Side-chain replacements in a nanobody against a Sphingomonas DUF6894 protein

The target, a DUF6894 domain-containing protein from Sphingomonas, or possibly one domain of it: MSIFYFNLSDHTVDPDDEGTELQSVAEARAQAIMFAGNYLGDNPDLLDEGATFKVQVTDADRKPLFSVVITIDEAGPI

The starting nanobody (VHH), 123 residues: QVQLVESGGGLVQAGGSLRLSCAASGRTSIIKAMGWFRQAPGKERESVAAISFLFGVTHYADSVKGRFTISRDNSKNTVYLQMNSLKPEDTAVYYCAATRLLYSYYEEDYDYWGQGTQVTVSS

Modelled complex:
């Protein structure tokens, strides 16, 4: 069991101060993906105008482990 | 140990509304998300709605989307399920559940359960 922190966006608006105790980095990855999907489902306009949505995951020492990054890749004009 | 107590169930006519409450007590600091599940007679228990305590992120089953709203009282360890436009198909025992995980739709990820409250929607 280790504590993981889940932070939204590229900047520190409302950081995760409590953290979440999980069994592994694999579990933290699954949690980040599931959380990001539901957050975007409730807030689909977050990707408007080429914006990027990001969930950064850190270990207990606040060292970055990975991020879930979601963006819309526009196909361009026909 | 975490205890969950549901309230607000009852009998209501189709098209009516009910508000369920779930009060959490005990070692509540370990809870990161709560949800509502329901089980109709002869059916498997299914997820209805969930709320993560991280940023208030919510999820709804497709069958209740737009009719039900899950919410949390920030000053209390209480979550609510506002059920509007009720249909006979919503008749079930409704269970409150809590998890130490940030988020899950899956029943097996919920460690703490209430005893359930009956909701009956008549035609």
């Amino acid at each position: 069991m280790s504590i993981f922190y889940f932070n939204l966006s590229d900047h520190t608006v409302d950081p995760d101060d409590e953290g979440t105790e999980l069994q592994s980095v694999a579990e933290a990855r699954a949690q980040a993906i599931m959380f990001a999907g539901n957050y975007l489902g409730d807030n689909p306009d977050l990707l408007d105008e080429g914006a990027t949505f990001k969930v950064q995951v850190t270990d207990a020492d606040r060292k970055p482990l990975f991020s879930v990054v979601i963006t819309i890749d526009e196909a361009g004009p026909i | 140990q975490v205890q969950l107590v549901e309230s607000g169930g009852g009998l209501v006519q189709a098209g009516g509304s009910l508000r369920l409450s779930c009060a959490a007590s005990g070692r509540t600091s370990i809870i990161k998300a709560m949800g509502w599940f329901r089980q109709a007679p002869g059916k498997e228990r299914e997820s209805v709605a969930a709320i993560s305590f991280l940023f208030g992120v919510t999820h709804y089953a497709d069958s209740v989307k737009g009719r039900f709203t899950i919410s949390r009282d920030n000053s209390k360890n209480t979550v609510y399920l506002q059920m509007n436009s009720l249909k006979p198909e919503d008749t079930a025992v409704y269970y409150c559940a809590a998890t130490r995980l940030l988020y899950s739709y899956y029943e097996e990820d919920y460690d703490y359960w209430g005893q359930g409250t009956q909701v009956t929607v008549s035609s």

The target site combines helical residues (A30, Q31, M34, F35, N38, Y39, D42), strand residues (F6, L8, T20, L22) and loops (D14 to D16, E18, G19, N43). The nanobody initially meets it with K32 in CDR1, L54, F55 and V57 to H59 in CDR2, and L102, Y103 and Y105 in CDR3. Numbering is sequential along each chain, not by an antibody scheme. Structures and outcomes alike are computed rather than measured, so every ranking is a prediction of binding.

All replacements are in the nanobody, and each variant is built on and compared with the running best.

The first variant is F55L+L101G. F55 rests against target L8, D14 and F35, while L101 grazes L22, E27 and Q31. It ranks worse, and the model cannot place it reliably. Both replacements remove nonpolar surface and glycine may loosen CDR3, but their effects cannot be separated.

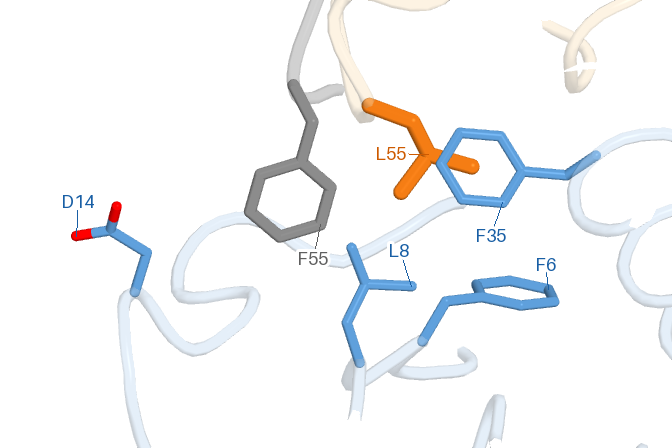
F55L, laid onto the earlier pose near target F6, L8, D14 and F35, with the old side chain gray, the new one orange and target residues blue. The close-ups each come from a single predicted structure, whose polar contacts are dashed; the description keeps to bonds found in a majority of the models.

L102F replaces a leucine that contacts target F6 and F35 and hydrogen-bonds to Q31 through its backbone. The variant ranks better and becomes the running best. F102 keeps F6 and F35 and adds side-chain contact with T20 and Q31, though the backbone bond drops out of this structure. The ring probably fills the space between strand and helix more completely.

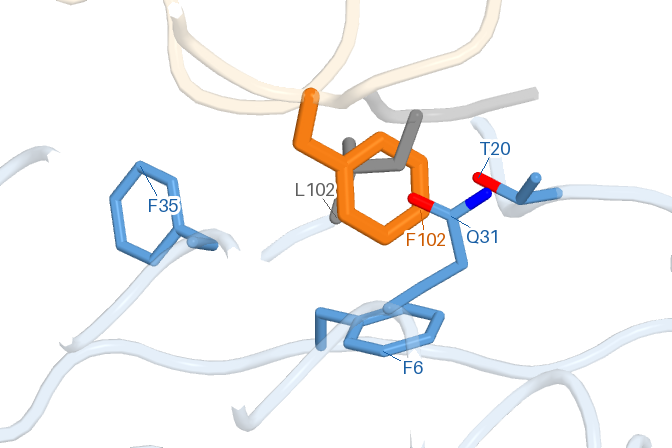
L102F with target F6, T20, Q31 and F35.

Next is L101Y, where the leucine now leans on target M34. The ranking is worse, and L101 stays. With no trustworthy arrangement of the complex, contacts offer no explanation.

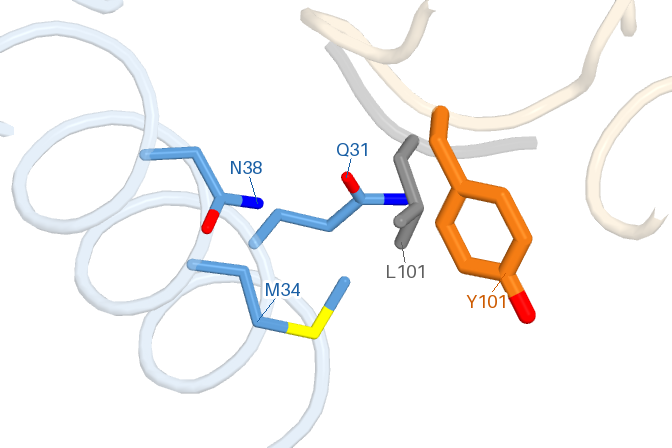
L101Y with target Q31, M34 and N38.

L101W replaces the same leucine beside target M34. This ranks better and is carried forward. W101 spreads across A30, Q31 and M34, while nanobody F55 trades F6 and F35 for P15 and D16. Since tyrosine did not help, the broad indole surface is a likelier reason than aromaticity alone.

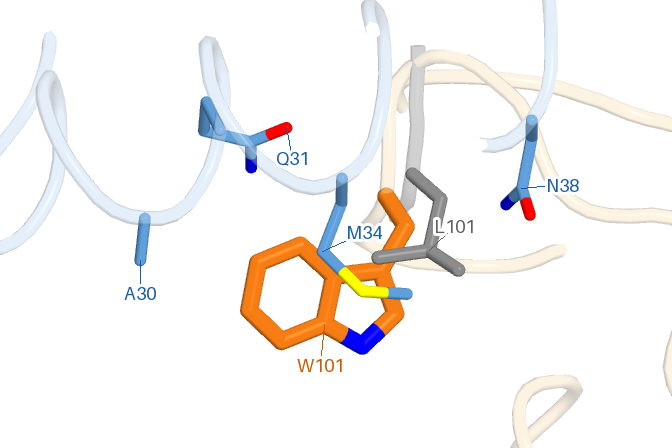
L101W with target A30, Q31, M34 and N38.

In V57A+Y103N, the old V57 touches target Y39. Y103 by now lies against F35, N38, Y39 and D42, hydrogen-bonding to D42 and, through its backbone, to N38. The variant ranks far worse and is dropped. A57 reaches both F35 and Y39, but N103 loses Y39 and D42. The missing tyrosine is the likelier cause, though the pair leaves this unproven.

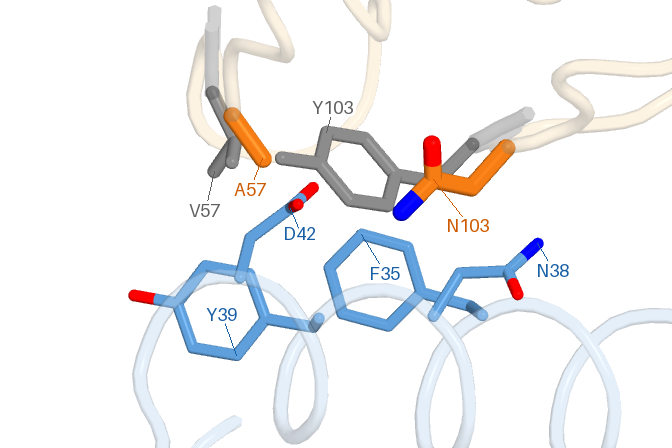
Y103N and V57A with target F35, N38, Y39 and D42.

K32V+Y103V replaces the CDR1 lysine resting on target T20, along with the same tyrosine on the helix. It ranks far worse, and no dependable binding geometry emerges. Valine has neither the reach nor the polar tip of either residue, so either replacement could be responsible.

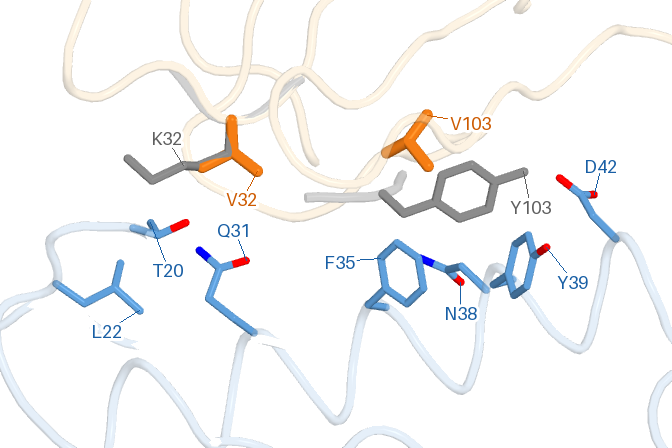
Y103V and K32V, laid onto the earlier pose near target T20, F35, N38, Y39 and D42.

Y103W+S104T pairs a larger ring at that helix contact with a change to S104, which only brushes target N38. The result is a worse ranking, and neither is kept. W103 covers the same four residues but lacks the hydrogen bond to D42, and nanobody H59 also loses D42. T104 stays peripheral. Coverage alone apparently cannot substitute for the tyrosine hydroxyl.

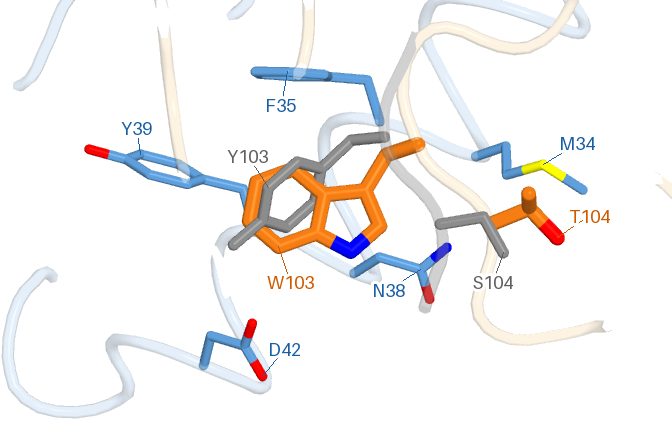
Y103W and S104T with target M34, F35, N38, Y39 and D42.

S104T alone tests that light contact with target N38. It ranks about the same, so the running best is unchanged. Threonine is just as marginal as serine, which points to Y103W as the cause of the previous drop.

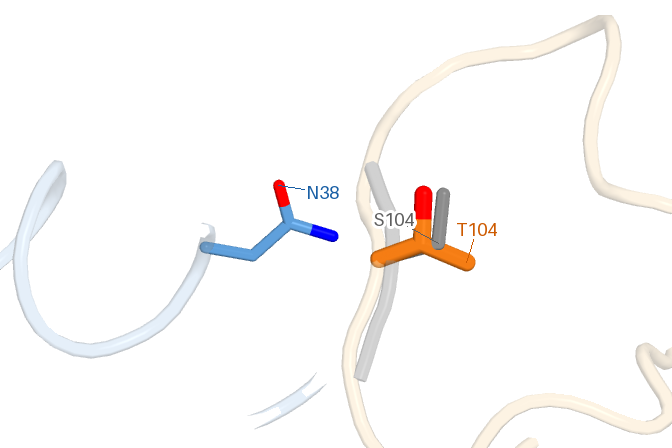
S104T with target N38.

F55H replaces the CDR2 ring lying against target L8, D14, P15 and D16. The variant ranks better and takes over as the running best. H55 retains L8, D14 and D16 and forms hydrogen bonds to D14 and the backbone of F6. Histidine likely suits this acidic edge because it combines a flat ring with polar nitrogens.

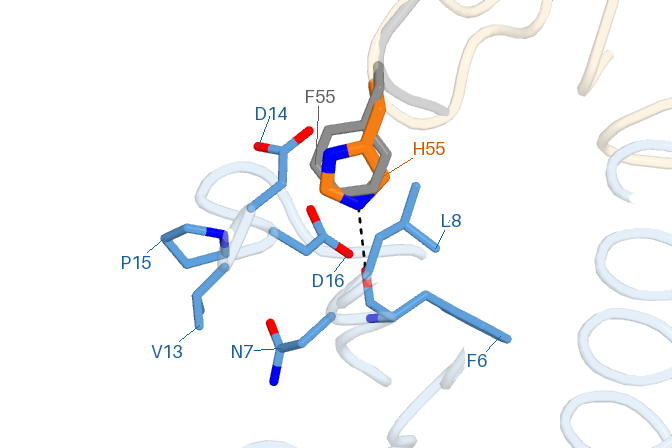
F55H with target F6, L8, D14, P15 and D16.

R100L changes a CDR3 residue that hydrogen-bonds to target Q31 through its backbone. It ranks worse and is set aside. L100 makes the same bond, so the contacts do not explain the difference.

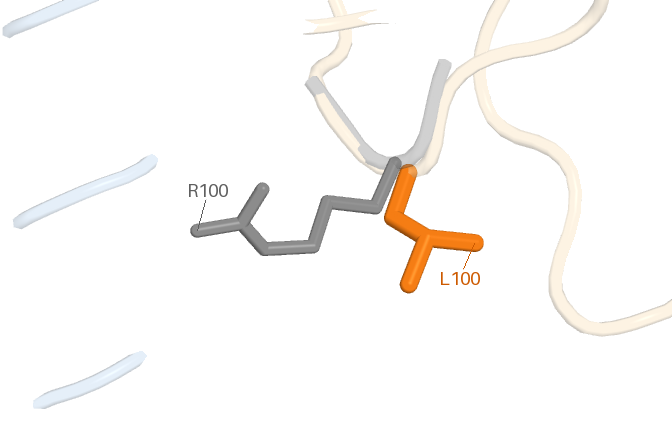
R100L, with no target residue close enough to be drawn.

R100G+S104T+Y105R combines that backbone contact, the serine near target N38, and a tyrosine resting on D42. The trio ranks better, and all three are carried forward. G100 keeps the Q31 bond, T104 remains marginal, and R105 forms a salt bridge with D42, while nanobody H59 loses its hydrogen bond there. The new charge pair is a plausible reason, but glycine's flexibility could also contribute.

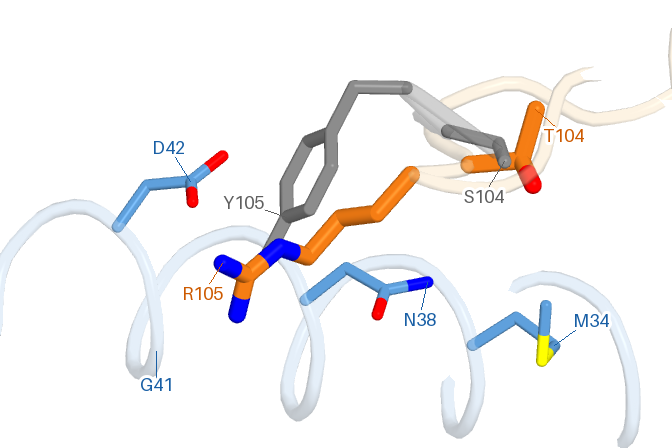
Y105R and S104T with target M34, N38, G41 and D42.

G100I+F102I+R105E alters the backbone contact with target Q31, the ring against F6, T20 and Q31, and the salt bridge to D42. It ranks far worse, with its placement on the target uncertain. Glutamate could be repelled by D42, and branched isoleucines may fit the loop poorly, but no single cause is isolated.

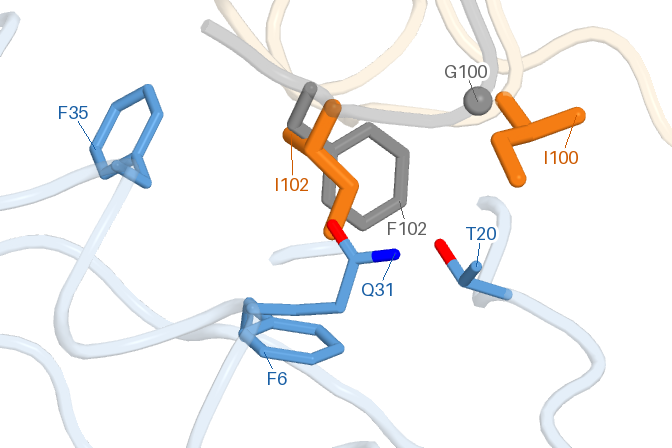
F102I and G100I with target F6, T20, Q31 and F35.

W101L+F102L+R105Y restores three starting residues, replacing the tryptophan on target A30, Q31 and M34, the phenylalanine on F6, T20 and Q31, and the arginine at D42. This ranks far worse, so the running best stands. L101 holds only M34, L102 gains F35 but loses T20, and Y105 merely skims N38 and D42. Reduced coverage and the lost salt bridge probably add up.

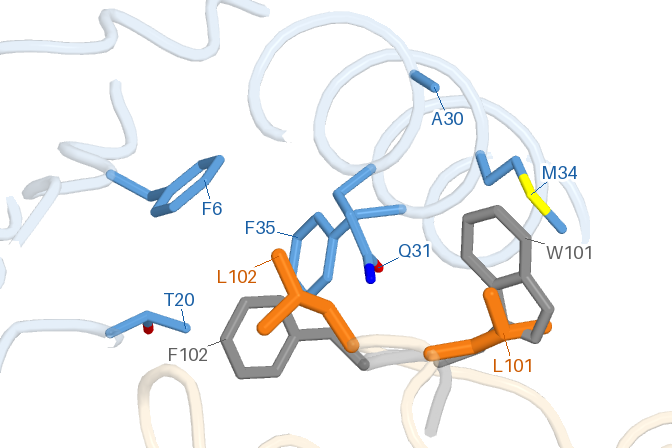
F102L and W101L with target F6, T20, A30, Q31, M34 and F35.

F53K+V57I changes two CDR2 residues: F53 scarcely reaches target E18, and V57 sits against F35 and Y39. The pair ranks better and becomes the running best. K53 forms a salt bridge with E18, hydrogen-bonds to the G19 backbone and contacts T20, much as nanobody K32 did at the start. I57 keeps valine's partners. The new contacts suggest lysine matters more, although neither replacement is tried alone.

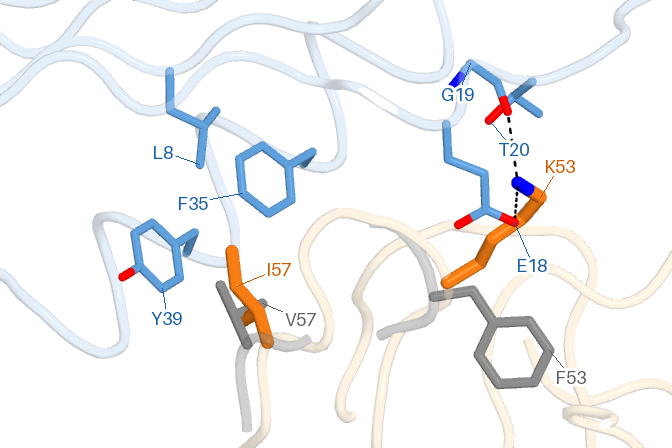
V57I and F53K with target E18, G19, T20, F35 and Y39.

L54F+H55R+Y103N replaces the leucine against target F6 and F35, the histidine bonded to F6 and D14, and the tyrosine on the helix. The ranking is far worse, and the model settles on no reliable complex. Larger CDR2 residues may crowd the site, but Y103N also appeared in an earlier steep drop and could account for much of this one.

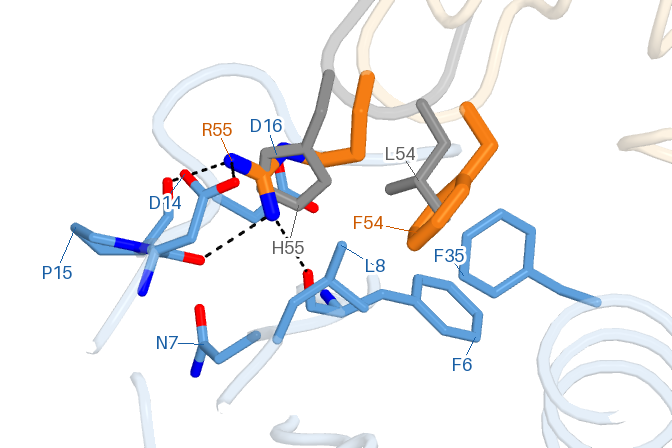
H55R and L54F with target F6, L8, D14, D16 and F35.

Y103K acts alone on the tyrosine that spans target F35, N38, Y39 and D42. It ranks far worse and is not kept. K103 touches only M34 and N38, loses the hydrogen bonds and makes no salt bridge with D42. This position appears to need the ring and hydroxyl together.

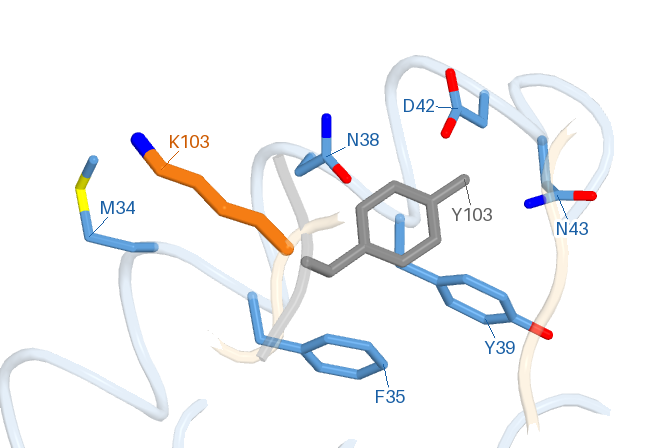
Y103K with target M34, F35, N38, Y39 and D42.

F102Y adds a hydroxyl to the ring contacting target F6, T20 and Q31. The variant ranks far worse, and F102 stays. Y102 keeps F6, T20 and the backbone bond to Q31 but loses its side-chain contact with Q31. The hydroxyl gains no hydrogen bond and may be costly to bury, though the small contact change does not fully explain so large a drop.

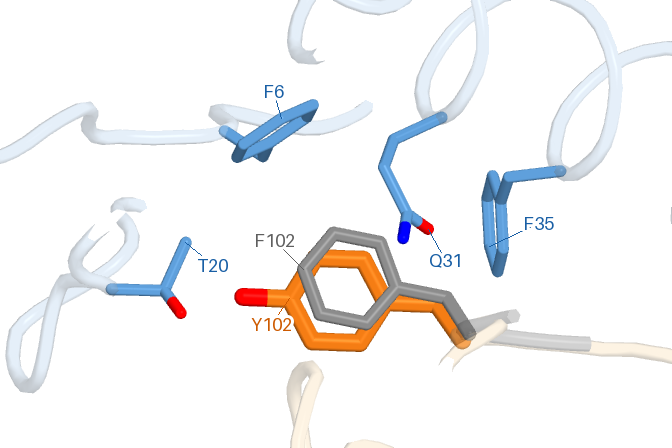
F102Y with target F6, T20, Q31 and F35.

The overall best design carries F53K+F55H+V57I+R100G+L101W+L102F+S104T+Y105R. It ranks far better than the start, and its interface is predicted with confidence.

Its sequence: QVQLVESGGGLVQAGGSLRLSCAASGRTSIIKAMGWFRQAPGKERESVAAISKLHGITHYADSVKGRFTISRDNSKNTVYLQMNSLKPEDTAVYYCAATGWFYTRYEEDYDYWGQGTQVTVSS

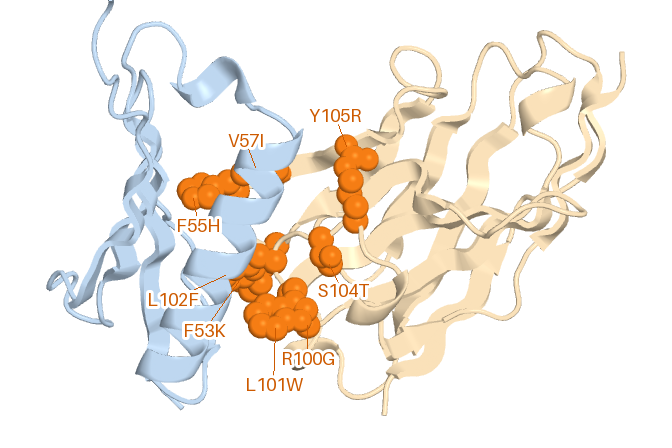
The whole final complex, with the target pale blue, the nanobody pale orange and the side chains that differ from the start as orange spheres.

Against this target, the predictions favor three aromatic residues in CDR3, each with its own requirement. Position 101 prefers tryptophan over target A30, Q31 and M34. Position 102 prefers phenylalanine between F6, T20 and Q31. Position 103 prefers tyrosine, covering F35, N38 and Y39 and hydrogen-bonding to D42. Aliphatic residues at nanobody 54 and 57 accompany them around target F35.

At the acidic rim, the predictions favor histidine at 55 for target D14 and the F6 backbone. They also favor lysine at 53 for E18 and arginine at 105 for D42, though both gains come with other replacements. Position 100 contributes through its backbone, and 104 accepts serine or threonine. The rankings argue against leucine at 100, tyrosine at 101 or 102, and every replacement tried at 103. Less certainly, they also argue against an acidic residue at 105, facing target D42.